Designing a minibinder against a NIPSNAP protein

The target is a NIPSNAP protein from Halobacteria.

Target sequence: MTTHERYVYEVTYDVVDPHREEYETWLPETTEQWILTPTVAGFSSEQSVTDESPEMRLRLEFETLADWLVFVESDPFTHRLEQLQDMTDTLTTHLWKPTAISLNPTADGGVSMAAHTSGVHDD

Starting binder: SSPEEEEGIKLLNRALTLIKAAERGKATAQQQDDMIAELQRFLVKARDRRLRGLASEEEKQIEVAASAFLARLQRVRAQ

Modelled complex:
């Protein structure tokens, strides 16, 4: 348990307007369920600040690829993802692995790269 | 990271995406057959690397996941 870098499963989408109210209930319920799931090491959700797609990004963090596999095959994930697919357009996923390069923002306005995971999506 | 690991992670993501589409009835038989064949070819190579002692721990985890996805997709395809 010494690695500080994690695999990231990224889910991006646009919420379709007729399902907006349903989605607003879905997100907090899903967040609560997923953060309590033992295989999930971290979770965050981000909303785009522009009107450009994708509107939303969910980031699930896993200590190992095995944890990711257990989660994505589990009923909690499968059920919630099916609900999300029904409420959204342009839903895509990416699986990222950490890299050997890390950059961080510096005090003088420069930037350091953060670790990234490699991934490819197909939709 | 190695090219074998990167290839494997990309395959896992594409396979899971297609499996989810197939389970919703949104993947053609050809798409499913193509992914089954790709997973089978990947697993032959991954097993060979593992038996030769060349596979990293990450590669072994990728092999486990690819095997699980192959079995899952074959079940969907048989429906």
């Amino acid at each position: 348990m010494t690695t500080h870098e994690r695999y990231v499963y990224e889910v991006t989408y646009d919420v379709v307007d007729p399902h907006r109210e349903e989605y607003e209930t879905w997100l907090p319920e899903t967040t609560e369920q997923w953060i309590l799931t033992p295989t999930v090491a971290g979770f965050s959700s981000e909303q785009s600040v522009t009107d450009e797609s994708p509107e939303m990004r969910l980031r699930l963090e896993f200590e190992t690829l095995a944890d990711w596999l257990v989660f994505v095959e589990s009923d909690p994930f499968t059920h919630r993802l099916e609900q999300l697919q029904d409420m959204t357009d342009t839903l895509t996923t990416h699986l990222w692995k950490p890299t050997a390069i890390s950059l961080n923002p510096t005090a003088d306005g420069g930037v350091s790269m953060a670790a990234h995971t490699s991934g490819v999506h197909d939709d | 990271s190695s090219p074998e690991e990167e290839e494997g992670i990309k395959l896992l993501n594409r396979a899971l995406t297609l499996i989810k589409a197939a389970e919703r009835g949104k993947a053609t038989a050809q798409q499913q057959d193509d992914m089954i064949a790709e997973l089978q070819r990947f697993l032959v190579k991954a097993r060979d690397r593992r038996l030769r002692g060349l596979a990293s721990e990450e590669e072994k985890q990728i092999e486990v996941a690819a095997s699980a996805f192959l079995a899952r997709l074959q079940r969907v395809r048989a429906q």

Every structure and binding outcome here comes from computation, not from measurement.

Do I9V and Q61E, in the binder's first and third helices, compromise recognition of the target?

Result: Yes, predicted recognition suffers. Val9 still touches target Leu95 and Lys97, but Glu61 loses the hydrogen bond from Gln61 to target Leu65's backbone. Glutamate lacks glutamine's donor group, which may matter, though either change could be responsible.

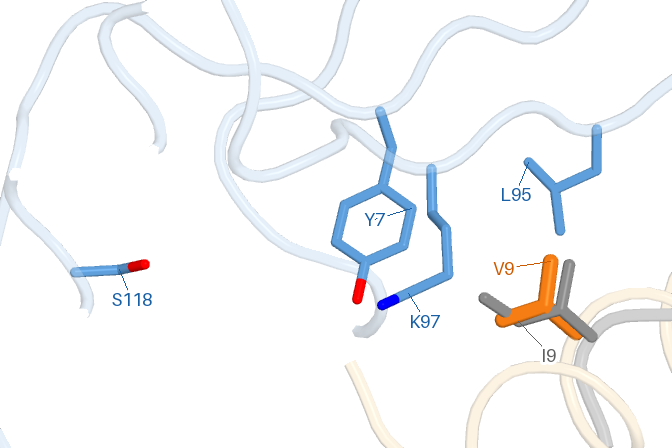
I9V, with the old side chain gray, the new one orange, and target Tyr7, Leu95 and Lys97 blue. In every panel, a dashed line is a polar contact in that particular model; a bond that most other predictions lack is treated as absent in the text.

Does the first-helix mutant E5K hold the target more tightly?

Result: Seemingly not; its predicted grip loosens greatly. Binder Glu5 forms a salt bridge with target Lys97, whereas the mutant cannot be placed reliably. Repulsion between the lysines is a plausible cause.

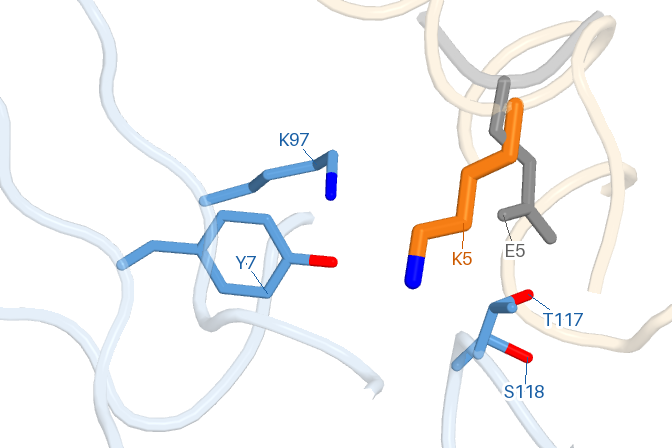
E5K beside target Tyr7 and Lys97.

How do T17S in the first helix and R72E in the third compare with the running best?

Result: The mutant is predicted to outperform it by far, and both changes carry forward. Ser17 keeps threonine's hydrogen bond to target Thr93. Binder Arg72 only grazes target Val72, Glu73 and Thr78, and Glu72 has no lasting contact, so the gain is unexplained.

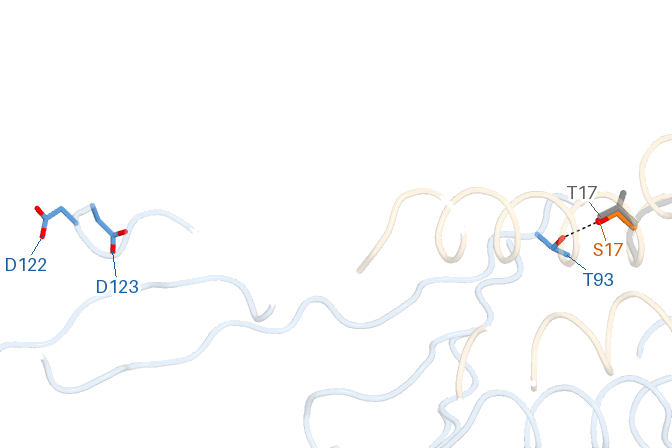
T17S beside target Thr93.

Do I9F and the third-helix change E58S sacrifice binding strength?

Result: Yes, predicted strength falls sharply. Phe9 keeps target Leu65 but trades Leu95 for Tyr7 and Lys97. Ser58, perhaps too short, loses Glu58's hydrogen bond to target Tyr7 and its salt bridge to Lys97.

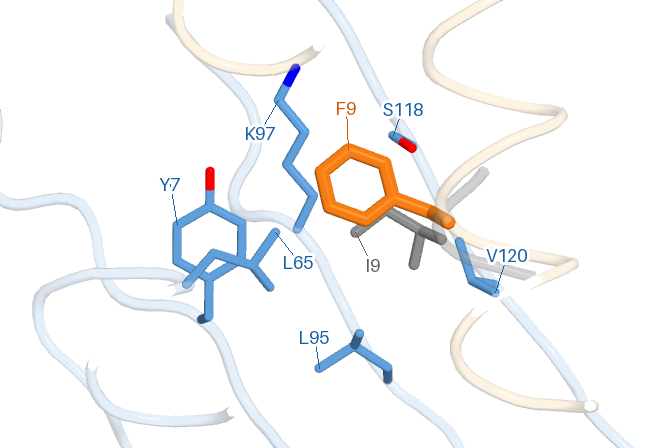
I9F among target Tyr7, Leu65, Leu95 and Lys97.

May I ask whether E5L and R24K, both in the first helix, reduce the binder's hold?

Result: Yes, the modelled hold is much reduced. In the running best, Glu5 pairs with target Lys97, while Arg24 lies against target Gln85 and pairs with Asp86. The mutant has no dependable placement; leucine's lack of charge or lysine's shorter reach could contribute.

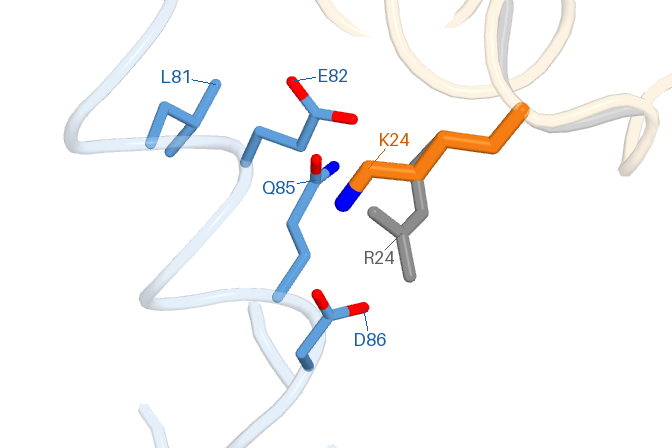
R24K, overlaid on the earlier pose, near target Gln85 and Asp86.

Does K20Y, in the first helix, favour or disfavour binding?

Result: It strongly disfavours predicted binding. Tyr20 stays against target Leu81 and exchanges lysine's hydrogen bond to Thr78 for one to Tyr9. Losses elsewhere may contribute: binder Glu5 parts from target Lys97, and binder Asn13 loses its bond to target Thr93's backbone.

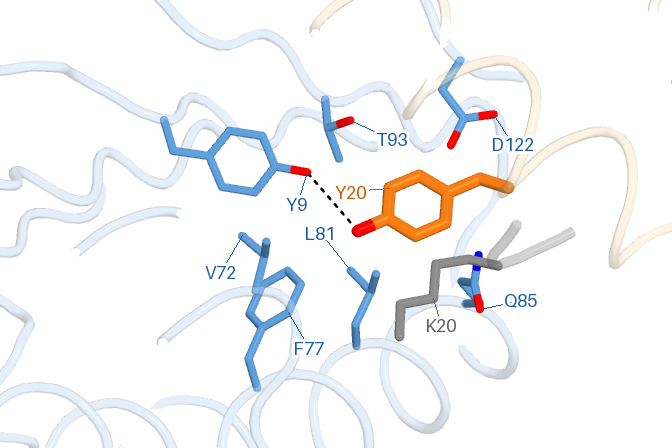
K20Y near target Tyr9, Leu81 and Thr93.

Does K20Y combined with the second-helix change Q32M compromise recognition?

Result: No, computed recognition is about the same. Tyr20 again bonds to target Tyr9. Binder Asn13 and Ser17 lose their bonds to target Thr93, and Asn13 gains one to target Leu95's backbone. Neither Gln32 nor Met32 steadily touches the target, so the recovery over K20Y alone seems indirect.

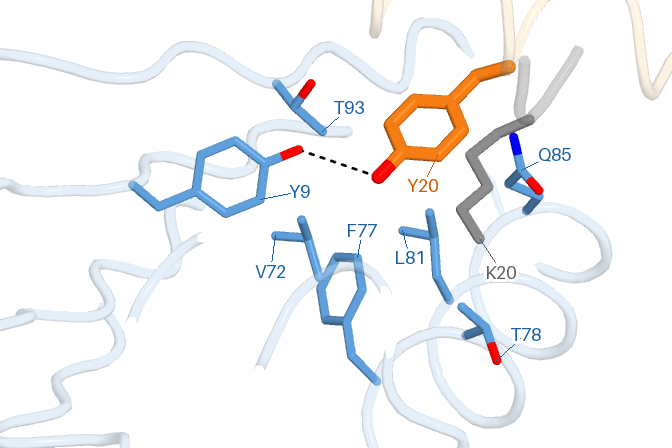
K20Y near target Tyr9, Thr78 and Leu81.

Does the mutant with K20Y and the second-helix change K45L hold on more tightly?

Result: Seemingly yes; its predicted grip tightens, and it becomes the running best. Tyr20 bonds to target Tyr9 and rests against Leu81 and Thr93. Binder Leu16 now reaches Tyr9 too, and binder Asn13 again switches its bonding to target Leu95. K45L evidently helps alongside Tyr20, yet position 45 makes no stable target contact before or after, leaving the reason unclear.

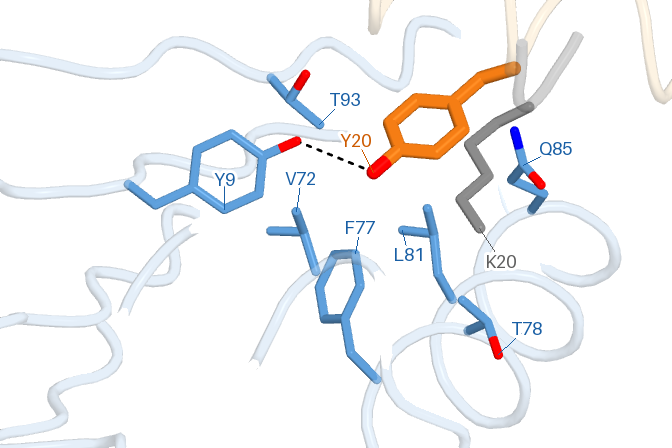
K20Y with target Tyr9, Leu81 and Thr93.

How does E5D fare against the running best?

Result: It is expected to underperform badly. Asp5 keeps the salt bridge to target Lys97, but binder Leu12 loses contact with target Trp68. Perhaps reaching the lysine with a shorter acid disturbs packing further along the helix.

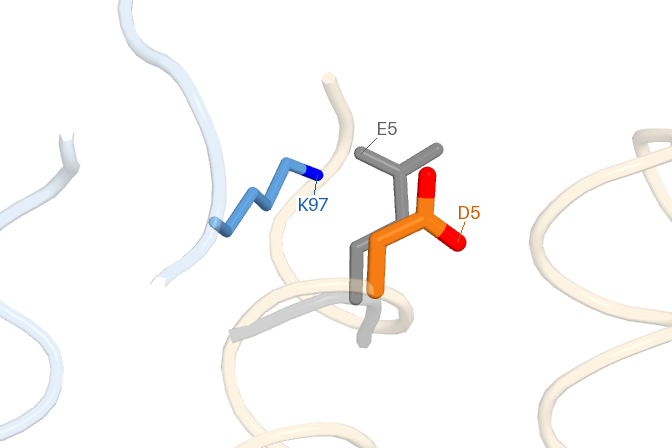
E5D beside target Lys97.

Do I9V and the third-helix change A65E cost binding strength?

Result: Yes, much predicted strength is lost. Binder Ile9 sits against target Leu65 and Leu95, and binder Ala65 against target Leu69; the mutant's placement is uncertain. A smaller side chain and an added charge could each suit this greasy surface poorly.

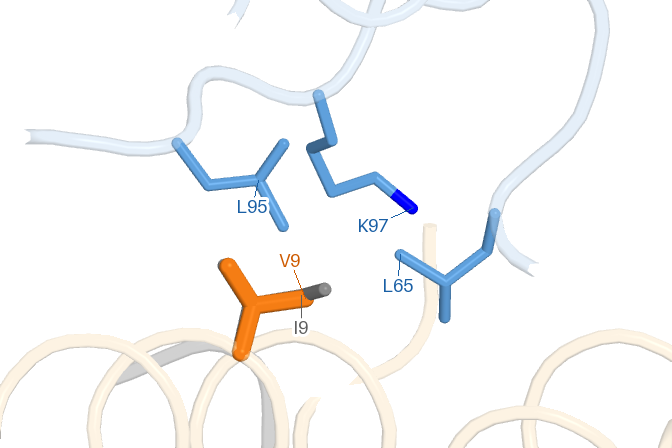
I9V, overlaid on the earlier pose, near target Leu65 and Leu95.

Might N13Q in the first helix and I62L in the third weaken the hold?

Result: Yes, the computed hold weakens greatly. Binder Asn13 bonds to target Leu95's backbone, and binder Ile62 touches target Leu65, but no trustworthy arrangement emerges for the mutant. Both changes preserve chemistry, suggesting that length or branching matters at one or both sites.

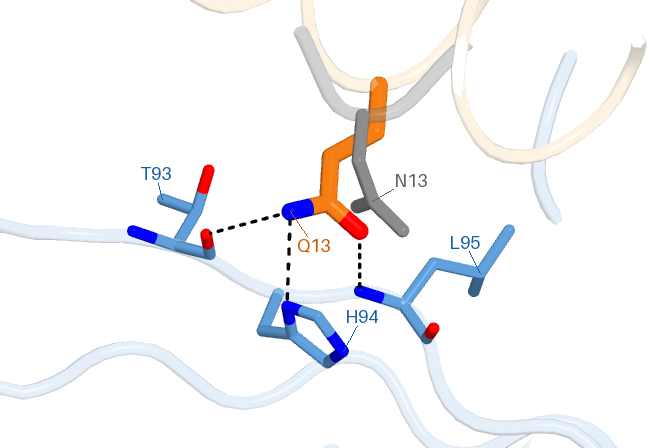
N13Q beside target Thr93, His94 and Leu95.

Do the first-helix changes N13D and L16Y help or hinder binding?

Result: They greatly hinder predicted binding. Asp13 retains asparagine's contacts. Tyr16 keeps target Tyr9 and Trp68, adds Val72 and Phe77, and bonds to Val72's backbone. However, binder Tyr20 loses its bond to Tyr9, so the larger ring may gain contacts at its neighbour's expense. The new charge at position 13 could also contribute.

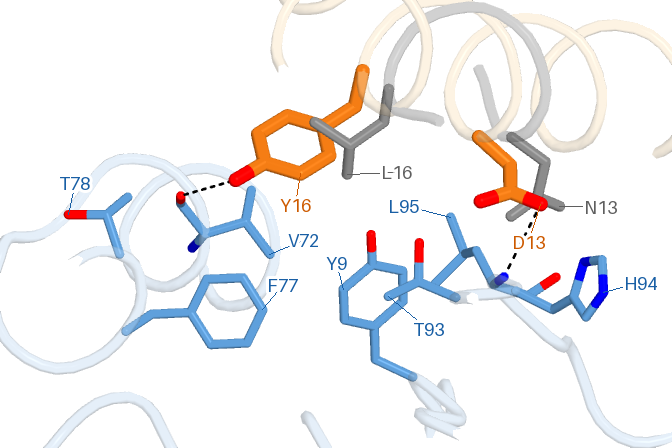
L16Y and N13D with target Tyr9, Val72, Phe77 and Leu95.

Does E72R, restoring the binder's original residue, compromise recognition?

Result: No, predicted recognition improves, and the change is kept. Where binder Glu72 has no steady partner, Arg72 forms a salt bridge with target Glu73. Complementary charge likely explains the gain.

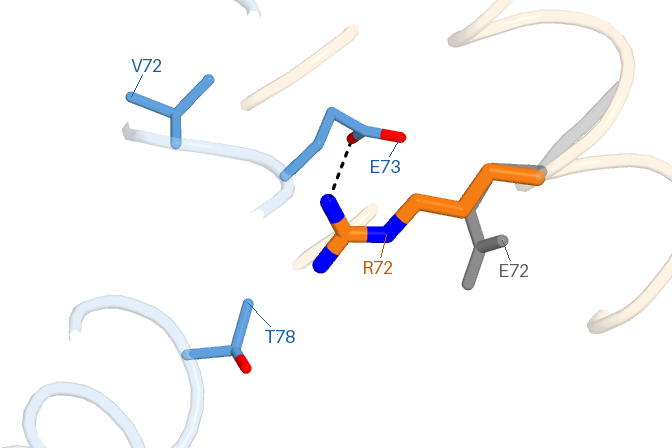
E72R near target Val72, Glu73 and Thr78.

Does the third-helix mutant with E58L and A68K grip more tightly?

Result: Seemingly not; its modelled grip is far looser. Leu58 touches target Ala66 instead of bonding to Tyr7 and Lys97. Binder Ala68 rests on target Leu69, whereas Lys68 merely brushes Glu73. The binder shifts, and its Asn13 loses the bond to target Leu95, possibly because an anchor is gone.

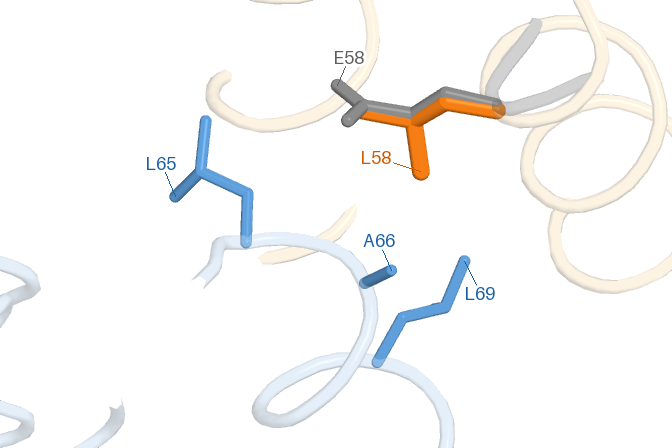
E58L, with the old binder overlaid on the new pose, near target Leu65, Ala66 and Leu69.

How does Y20I compare with the running best?

Result: It probably matches it in predicted binding, and Tyr20 stays. Ile20 keeps target Leu81 but gives up the Tyr9 bond and Thr93 contact. Hydrophobic packing may suffice here, or new hydrogen bonds from binder Ser1 and Arg72 may compensate.

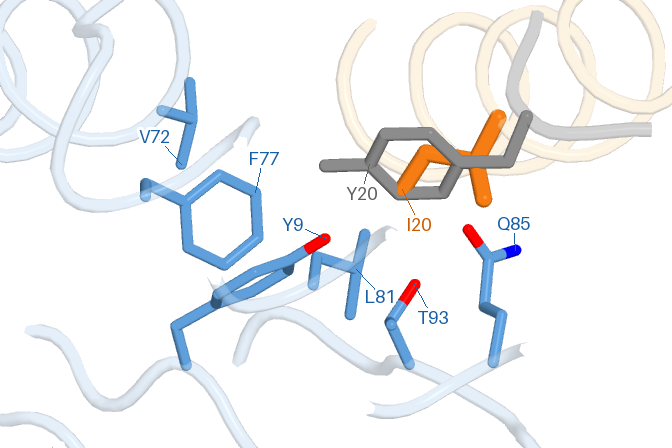
Y20I near target Tyr9, Leu81 and Thr93.

Does E58N sacrifice binding strength?

Result: Yes, computed strength drops steeply. Asn58 loses glutamate's links to target Tyr7 and Lys97, while binder Tyr20 and Arg72 lose their bonds to target Tyr9 and Glu73. A shorter, neutral amide apparently cannot replace this acid.

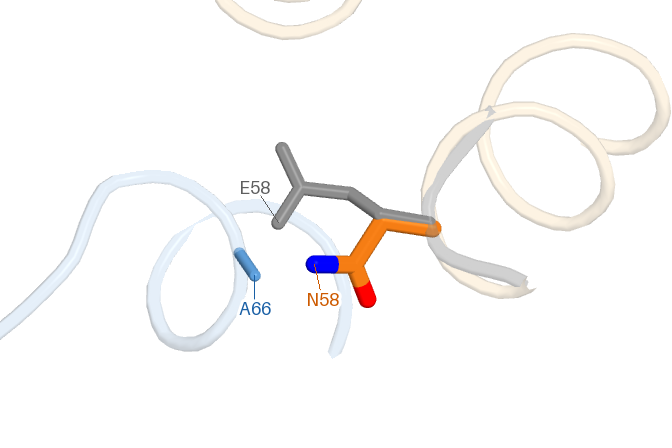
E58N, with the old binder overlaid on the new pose, near target Ala66.

And does E58F, if I may ask, reduce the hold?

Result: Yes, the predicted hold is greatly reduced. Phe58 leaves target Tyr7 and Lys97 for Leu65 and Ala66, and the binder shifts. As with leucine, nonpolar contact seems a poor substitute for glutamate's hydrogen bond and salt bridge.

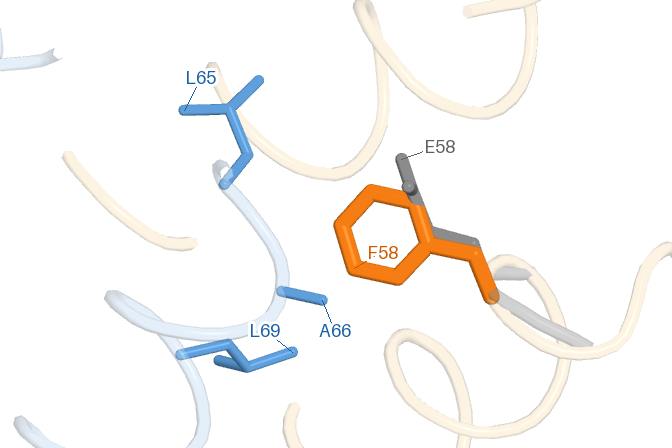
E58F, with the old binder overlaid on the new pose, near target Leu65, Ala66 and Leu69.

Do the third-helix changes I62M and F69I favour or disfavour binding?

Result: They heavily disfavour modelled binding. Met62 still touches target Leu65. Binder Phe69 spans target Trp68, Leu69 and Glu73, whereas Ile69 reaches only Trp68. Losing the broad ring may be costly, though neither change is tested alone.

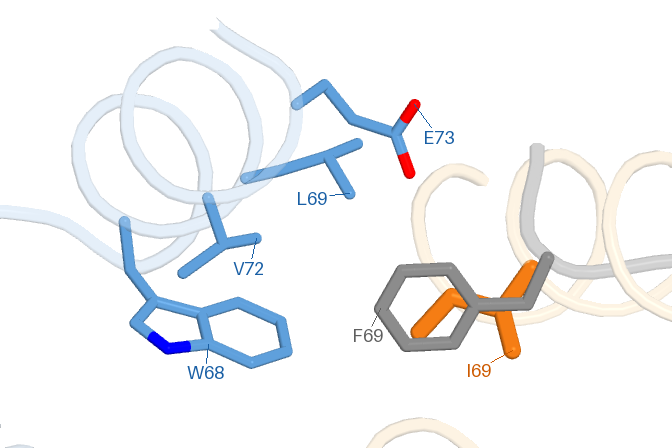
F69I beside target Trp68, Leu69 and Glu73.

The best design overall carries T17S, K20Y and K45L and is predicted to bind far better than the start: SSPEEEEGIKLLNRALSLIYAAERGKATAQQQDDMIAELQRFLVLARDRRLRGLASEEEKQIEVAASAFLARLQRVRAQ

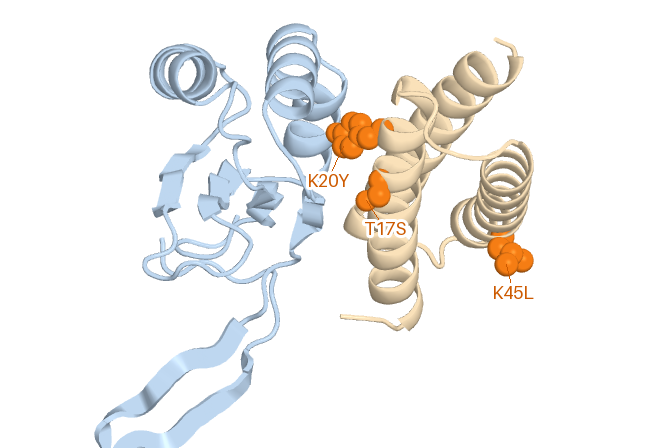
The final complex, with the target pale blue, the binder pale orange and the changed side chains as orange spheres.

What does this target want from a binder? The predictions favour first and third helices that cover its hydrophobic Leu65, Trp68, Leu69 and Leu95, here using binder Ile9, Leu12, Leu16, Ile62, Phe69 and the small Ala65 and Ala68. Among the binder's polar residues, Glu58 has the clearest support, engaging target Tyr7 and Lys97. Binder Asn13 and Gln61 offer amides to the target backbone, while binder Arg24 and Arg72 meet target Asp86 and Glu73. Glutamate is also preferred at binder position 5, although its salt bridge is absent from the final model. With Leu45 present in the binder, position 20 accepts tyrosine or isoleucine against target Leu81.

The predictions argue against replacing binder Glu58, shortening Glu5 or reversing its charge, and introducing Tyr20 alone. They also discourage reshaping or charging the hydrophobic face, though that evidence comes from paired changes.